User: The target is a UspA domain-containing protein from Chloroflexota.

Target sequence: MPTILYPTRGGRSSYPNQDYVFTLAREQHADLLLLYVSNVEFLGMVSRAKVVDIETELDHMGEFLLAMAQERAQKAGVEAEILVRRGDFNEVLRQVIAEHAVDTLVLGAPSEETGLTTLEFLQSLSQNLATESGVHVHLIQDGNPIGVFAPQEGTPDA

Starting minibinder: MDLSETERIRRRFSRHEIRRYRESADELLEYLDELEEEVEDEEDKDDIAKIKDLLEEFRDFLEEVQ

Reply: All structures here are computed models of the target with its binder, and the binding outcomes are predictions from them, not measurements.

User: What does E5Y+F58E do?

Reply: It is predicted to destabilize the complex greatly, leaving no reliable binding pose. Binder F58, in helix 3, rests against target M61, F64 and L65, a greasy patch that probably resists a charge. E5Y may also contribute.

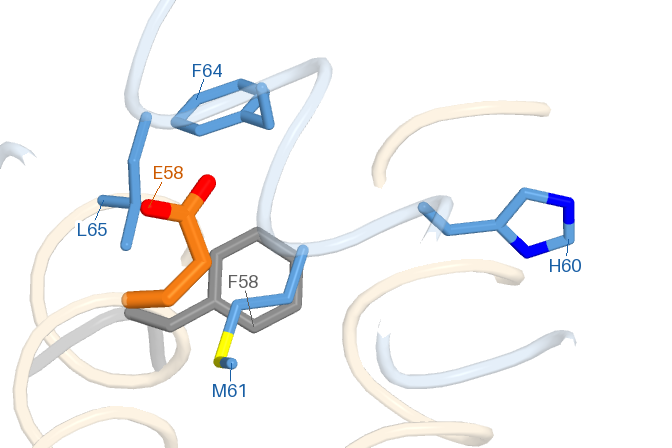
F58E, overlaid on the earlier design's pose, with the old side chain gray, the new one orange and target H60, M61, F64 and L65 blue. The close-ups each come from a single predicted structure, whose polar contacts are dashed; some don't hold up in repeat predictions, and the text doesn't count them.

User: What about E5Q?

Reply: A large predicted gain, and this candidate becomes the template for further changes. In helix 1, binder E5 grazes target R72 and K75, while Q5 grazes target M68, E71 and R72. Binder I9 also gains contact with target A67. Removing a negative charge near target E71 may help, but such light contacts hardly explain the size of the effect.

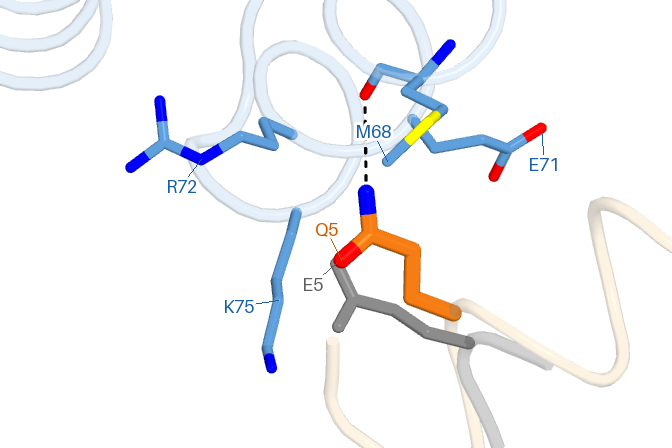
E5Q beside target M68, E71, R72 and K75.

User: And Q5N+L62A?

Reply: This is expected to hurt badly. Binder N5 gains a hydrogen bond to target K75, but A62 in helix 3 scarcely reaches target F64, which the leucine lies against. Binder L54 also loses target M61. Lost hydrophobic packing may outweigh the new bond, though neither change is isolated.

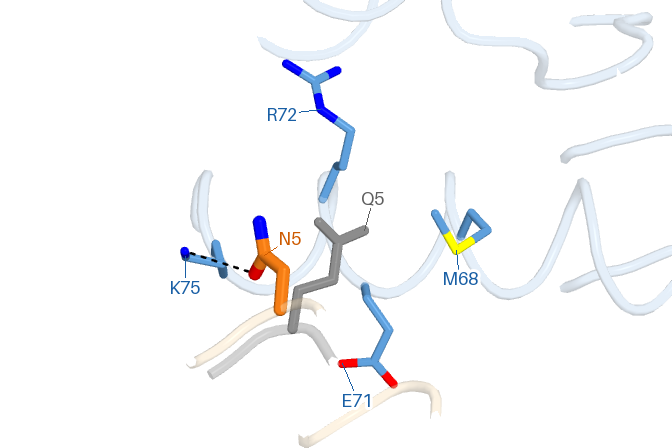
Q5N with target M68, E71, R72 and K75.

User: What happens with F58E alone?

Reply: A large predicted loss, again without a dependable pose. This change suffices to disrupt the template, probably because it replaces a ring nestled against target M61 and F64 with a carboxylate that is costly to bury.

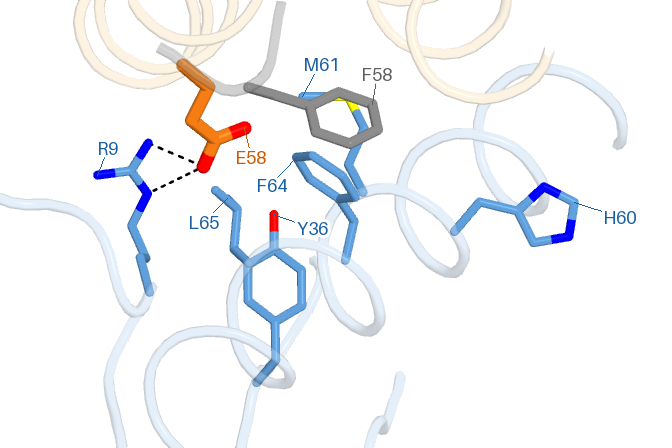
F58E with target residues including M61, F64 and L65.

User: How does R12L fare?

Reply: It is predicted to destabilize the complex severely. Binder R12, in helix 1, lies against target A67, hydrogen-bonds to target Q70 and forms a salt bridge with target E71. Leucine can make neither polar interaction and only brushes A67.

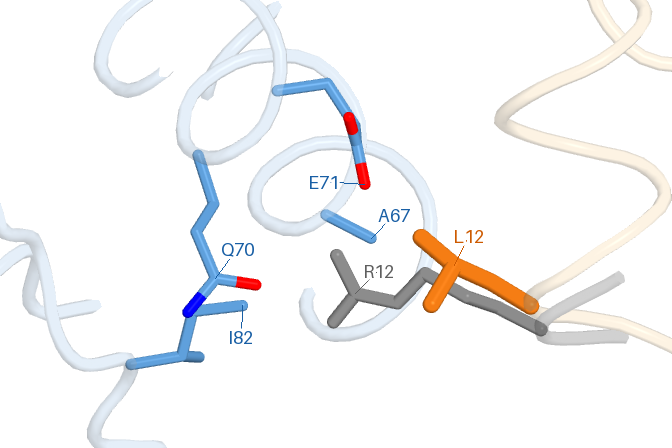
R12L near target A67, Q70 and E71.

User: What about Y31F+L62F?

Reply: A large predicted loss, and the binder cannot be placed with confidence. In the template, binder Y31 in helix 2 meets target K50 and I54, and binder L62 meets target F64. This candidate alone cannot show which change is responsible.

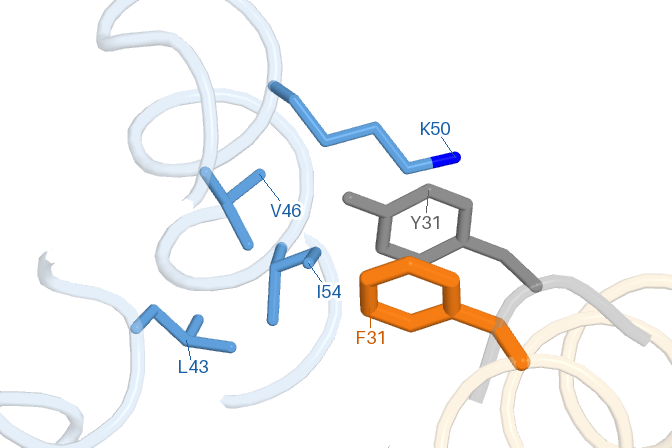
Y31F with target L43, V46, K50 and I54.

User: And Y31F by itself?

Reply: Predicted binding is about the same, so the template keeps tyrosine. Binder F31 retains target K50 and I54 and adds V46, so the hydroxyl seems dispensable. That points to L62F, alone or in combination, for the preceding loss, perhaps because its ring crowds target F64.

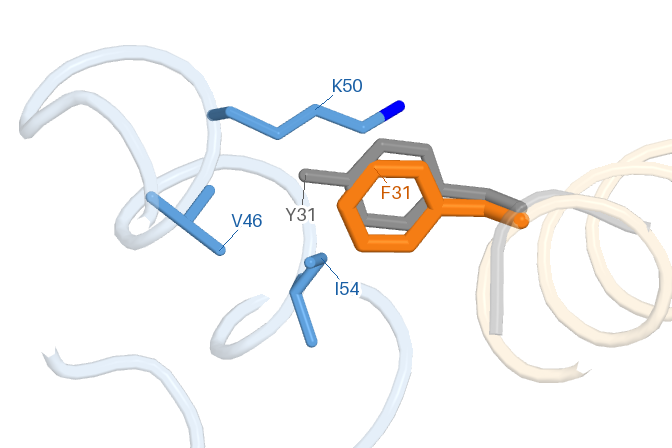
Y31F beside target V46, K50 and I54.

User: What does R8F do?

Reply: It is expected to make little difference and is not kept. Binder R8, in helix 1, forms a salt bridge with target E71, whereas F8 lies across target A67, M68 and E71. Nearby contacts shift too: binder R11 now pairs with target E71, while binder D2 loses target K75. These exchanges may cancel out.

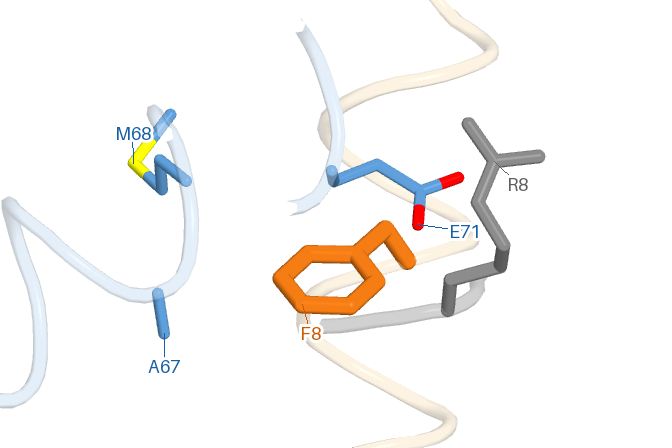
R8F with target A67, M68 and E71.

User: How about R12H?

Reply: It is expected to hurt greatly. Binder H12 only skims target E71, giving up arginine's salt bridge there and its contacts with target A67 and Q70. Histidine is shorter and mostly uncharged, so it probably cannot reach and engage the same partners.

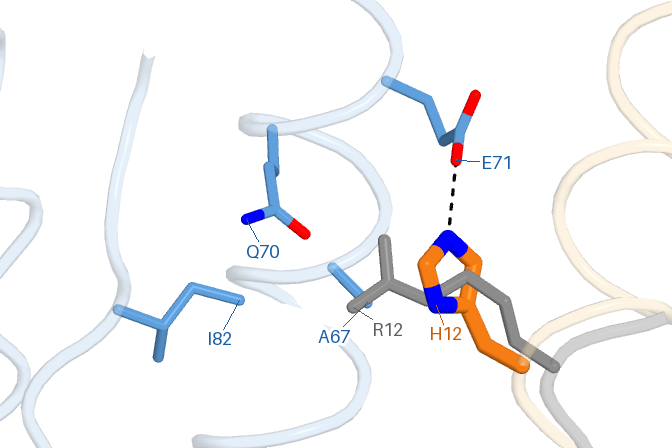
R12H near target A67, Q70 and E71.

User: What comes of E17R+F58Y?

Reply: The pair is predicted to stabilize the complex, and both changes enter the template. Binder Y58 keeps the ring's contacts with target M61 and F64 and adds L65. Binder position 17, in helix 2, has no consistent target contact before or after. Fuller coverage of the hydrophobic patch is a plausible cause, but neither change is tested alone. The gain comes even though binder R12 loses its salt bridge with target E71.

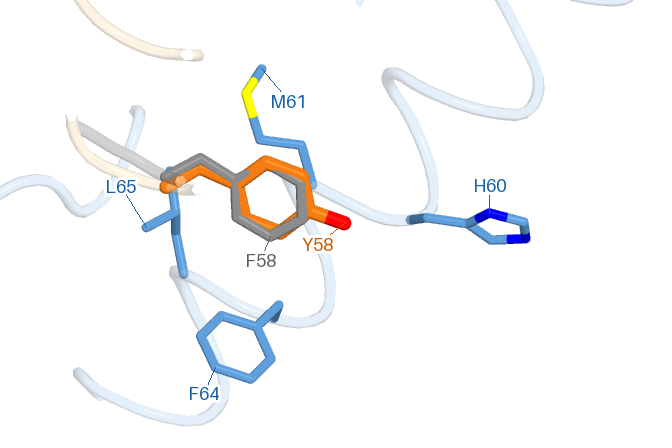
F58Y among target H60, M61, F64 and L65.

User: And D44V+E57Y?

Reply: A predicted loss. Both sit in helix 3, where binder V44 touches target F42 just as aspartate does. Binder Y57 keeps target G11 and reaches L65, but lacks glutamate's hydrogen bond to the backbone of target R12. That bond may matter, although D44V could share the blame.

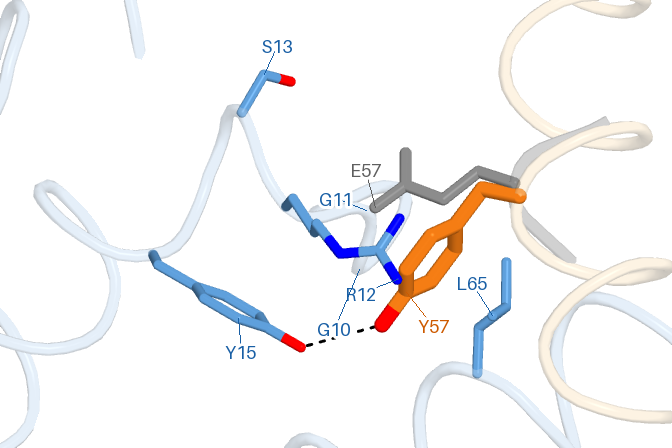
E57Y with target residues including G11, R12 and L65.

User: What does F13M do?

Reply: It is predicted to destabilize the complex sharply. Binder F13, in helix 1, sits against target E63, F64 and A67, while methionine finds no lasting contact. Binder R12 also loses its hydrogen bond to target Q70. A broad, rigid ring may seat this helix in a way a flexible chain cannot.

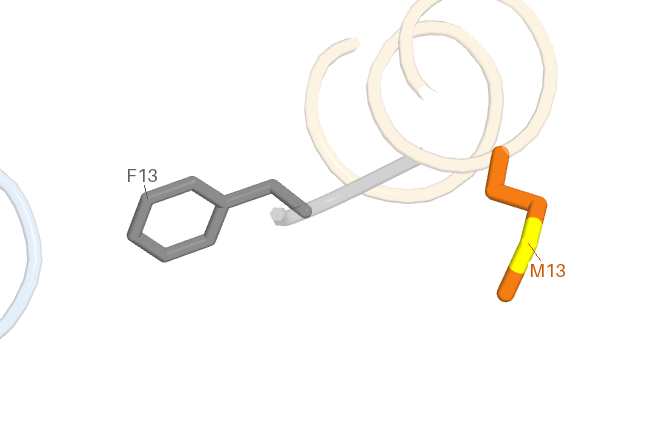
F13M, with the old binder overlaid on the new pose.

User: How does R12K compare?

Reply: Predicted binding is essentially unchanged, and arginine stays. Binder K12 preserves the hydrogen bond to target Q70. Set beside leucine and histidine, this suggests the position needs a long, positively charged hydrogen-bond donor.

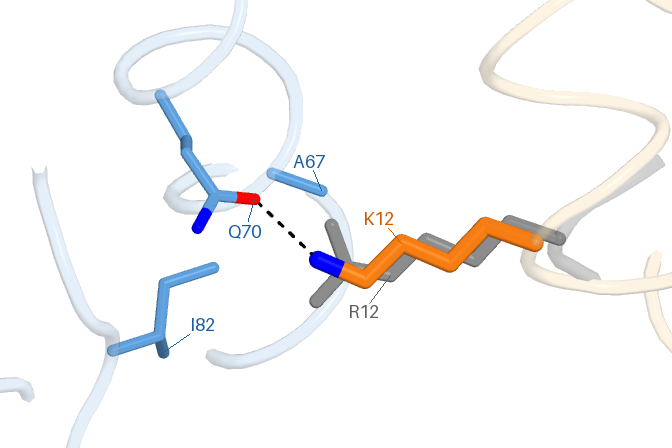
R12K near target A67, Q70 and I82.

User: What about L54F?

Reply: It is expected to hurt. Binder L54, in helix 3, contacts target R9, M61 and L65. Phenylalanine loses L65, and binder D44 parts from target F42. The bulkier ring may fit this spot less well.

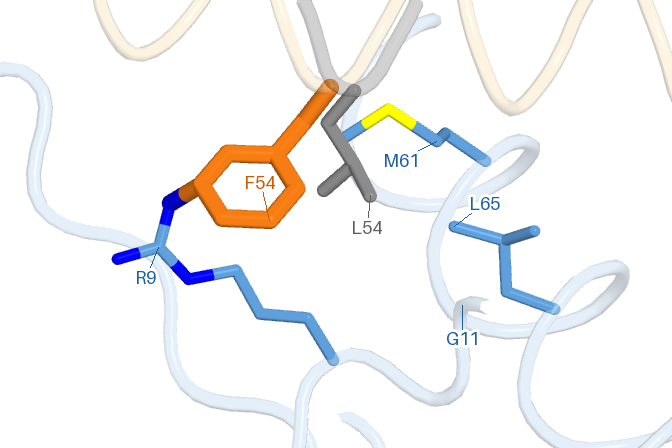
L54F with target R9, G11, M61 and L65.

User: And R8A+Y31V?

Reply: The prediction is roughly neutral, so the template stands. Binder A8 still touches target E71 without the salt bridge, and binder V31 keeps target K50 but loses I54. New contacts elsewhere, including a hydrogen bond from binder S4 to target K75, may compensate.

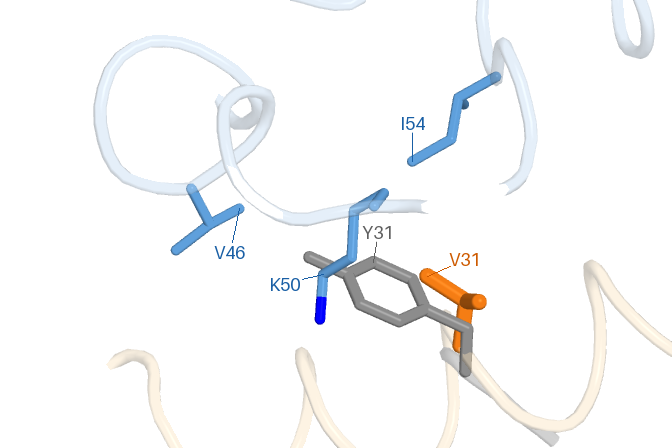
Y31V beside target V46, K50 and I54.

User: What happens with L54E?

Reply: A predicted gain, and this candidate becomes the template. Binder E54 gives up target L65 but stays against R9 and M61, adding a salt bridge to target R9 and a hydrogen bond to target Y36. This edge of the hydrophobic patch apparently rewards a carboxylate, offering polar partners that neither leucine nor phenylalanine can pair with in this way.

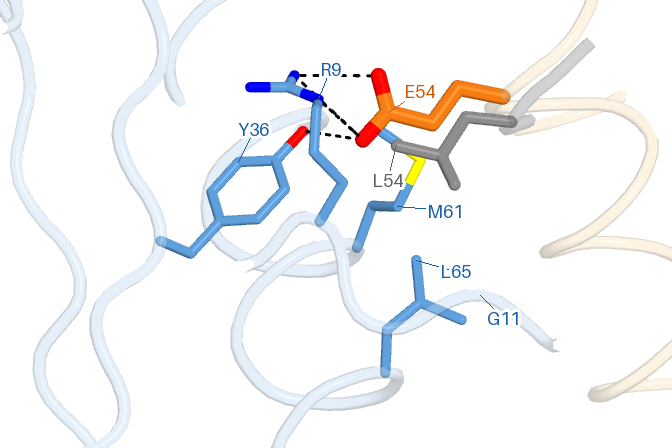
L54E with target R9, G11, Y36, M61 and L65.

User: How about Q5E+E57D?

Reply: It is predicted to destabilize the complex. Binder E5 brushes target R72 and K75, where glutamine brushes E71 and R72. The shorter binder D57 loses both target G11 and the hydrogen bond to the backbone of target R12. Undoing the earlier gain at position 5 and losing that reach could each contribute.

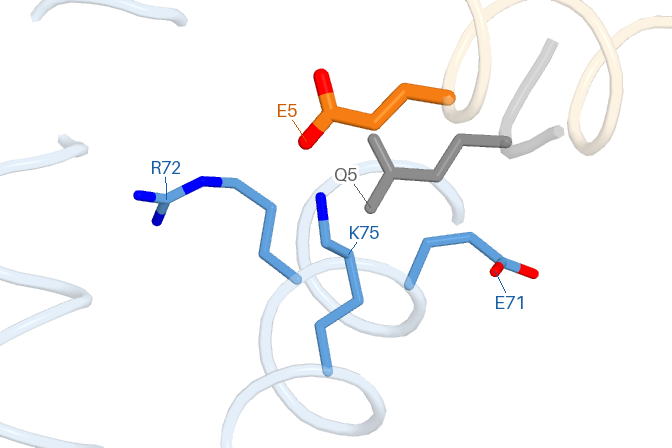
Q5E near target E71, R72 and K75.

User: Which design is best overall?

Reply: The template carrying E5Q+E17R+L54E+F58Y, a large predicted gain over the start, with a confidently modeled interface.

Final sequence: MDLSQTERIRRRFSRHRIRRYRESADELLEYLDELEEEVEDEEDKDDIAKIKDELEEYRDFLEEVQ

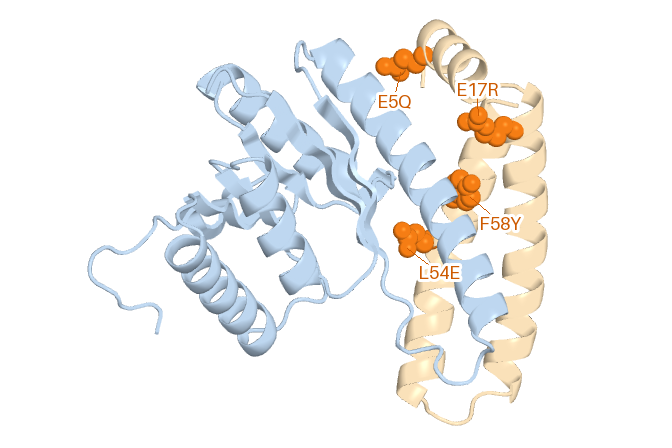
The final complex, with the target pale blue, the binder pale orange and the side chains changed by E5Q+E17R+L54E+F58Y as orange spheres.

User: What does this target want from a binder?

Reply: The predictions favor hydrophobic cover over target M61, F64, L65 and A67, with aromatic rings at binder positions 13 and 58 and probably leucine at 62. Tyrosine at 58 is favored, though only tested together with E17R.

Around that patch, they favor polar side chains that reach specific partners: binder E54 for target R9 and Y36, arginine or lysine at binder 12 for target Q70, and probably binder E57 for the backbone of target R12. Glutamine is preferred to glutamate at binder 5, for unclear reasons, while binder positions 8 and 31 appear tolerant.

In the binder, the predictions argue against glutamate at 58, methionine at 13, leucine or histidine at 12 and phenylalanine at 54. Paired changes also caution against resizing L62 or replacing E57. A new charge appears useful where the target offers it a partner, and costly in the middle of the hydrophobic patch.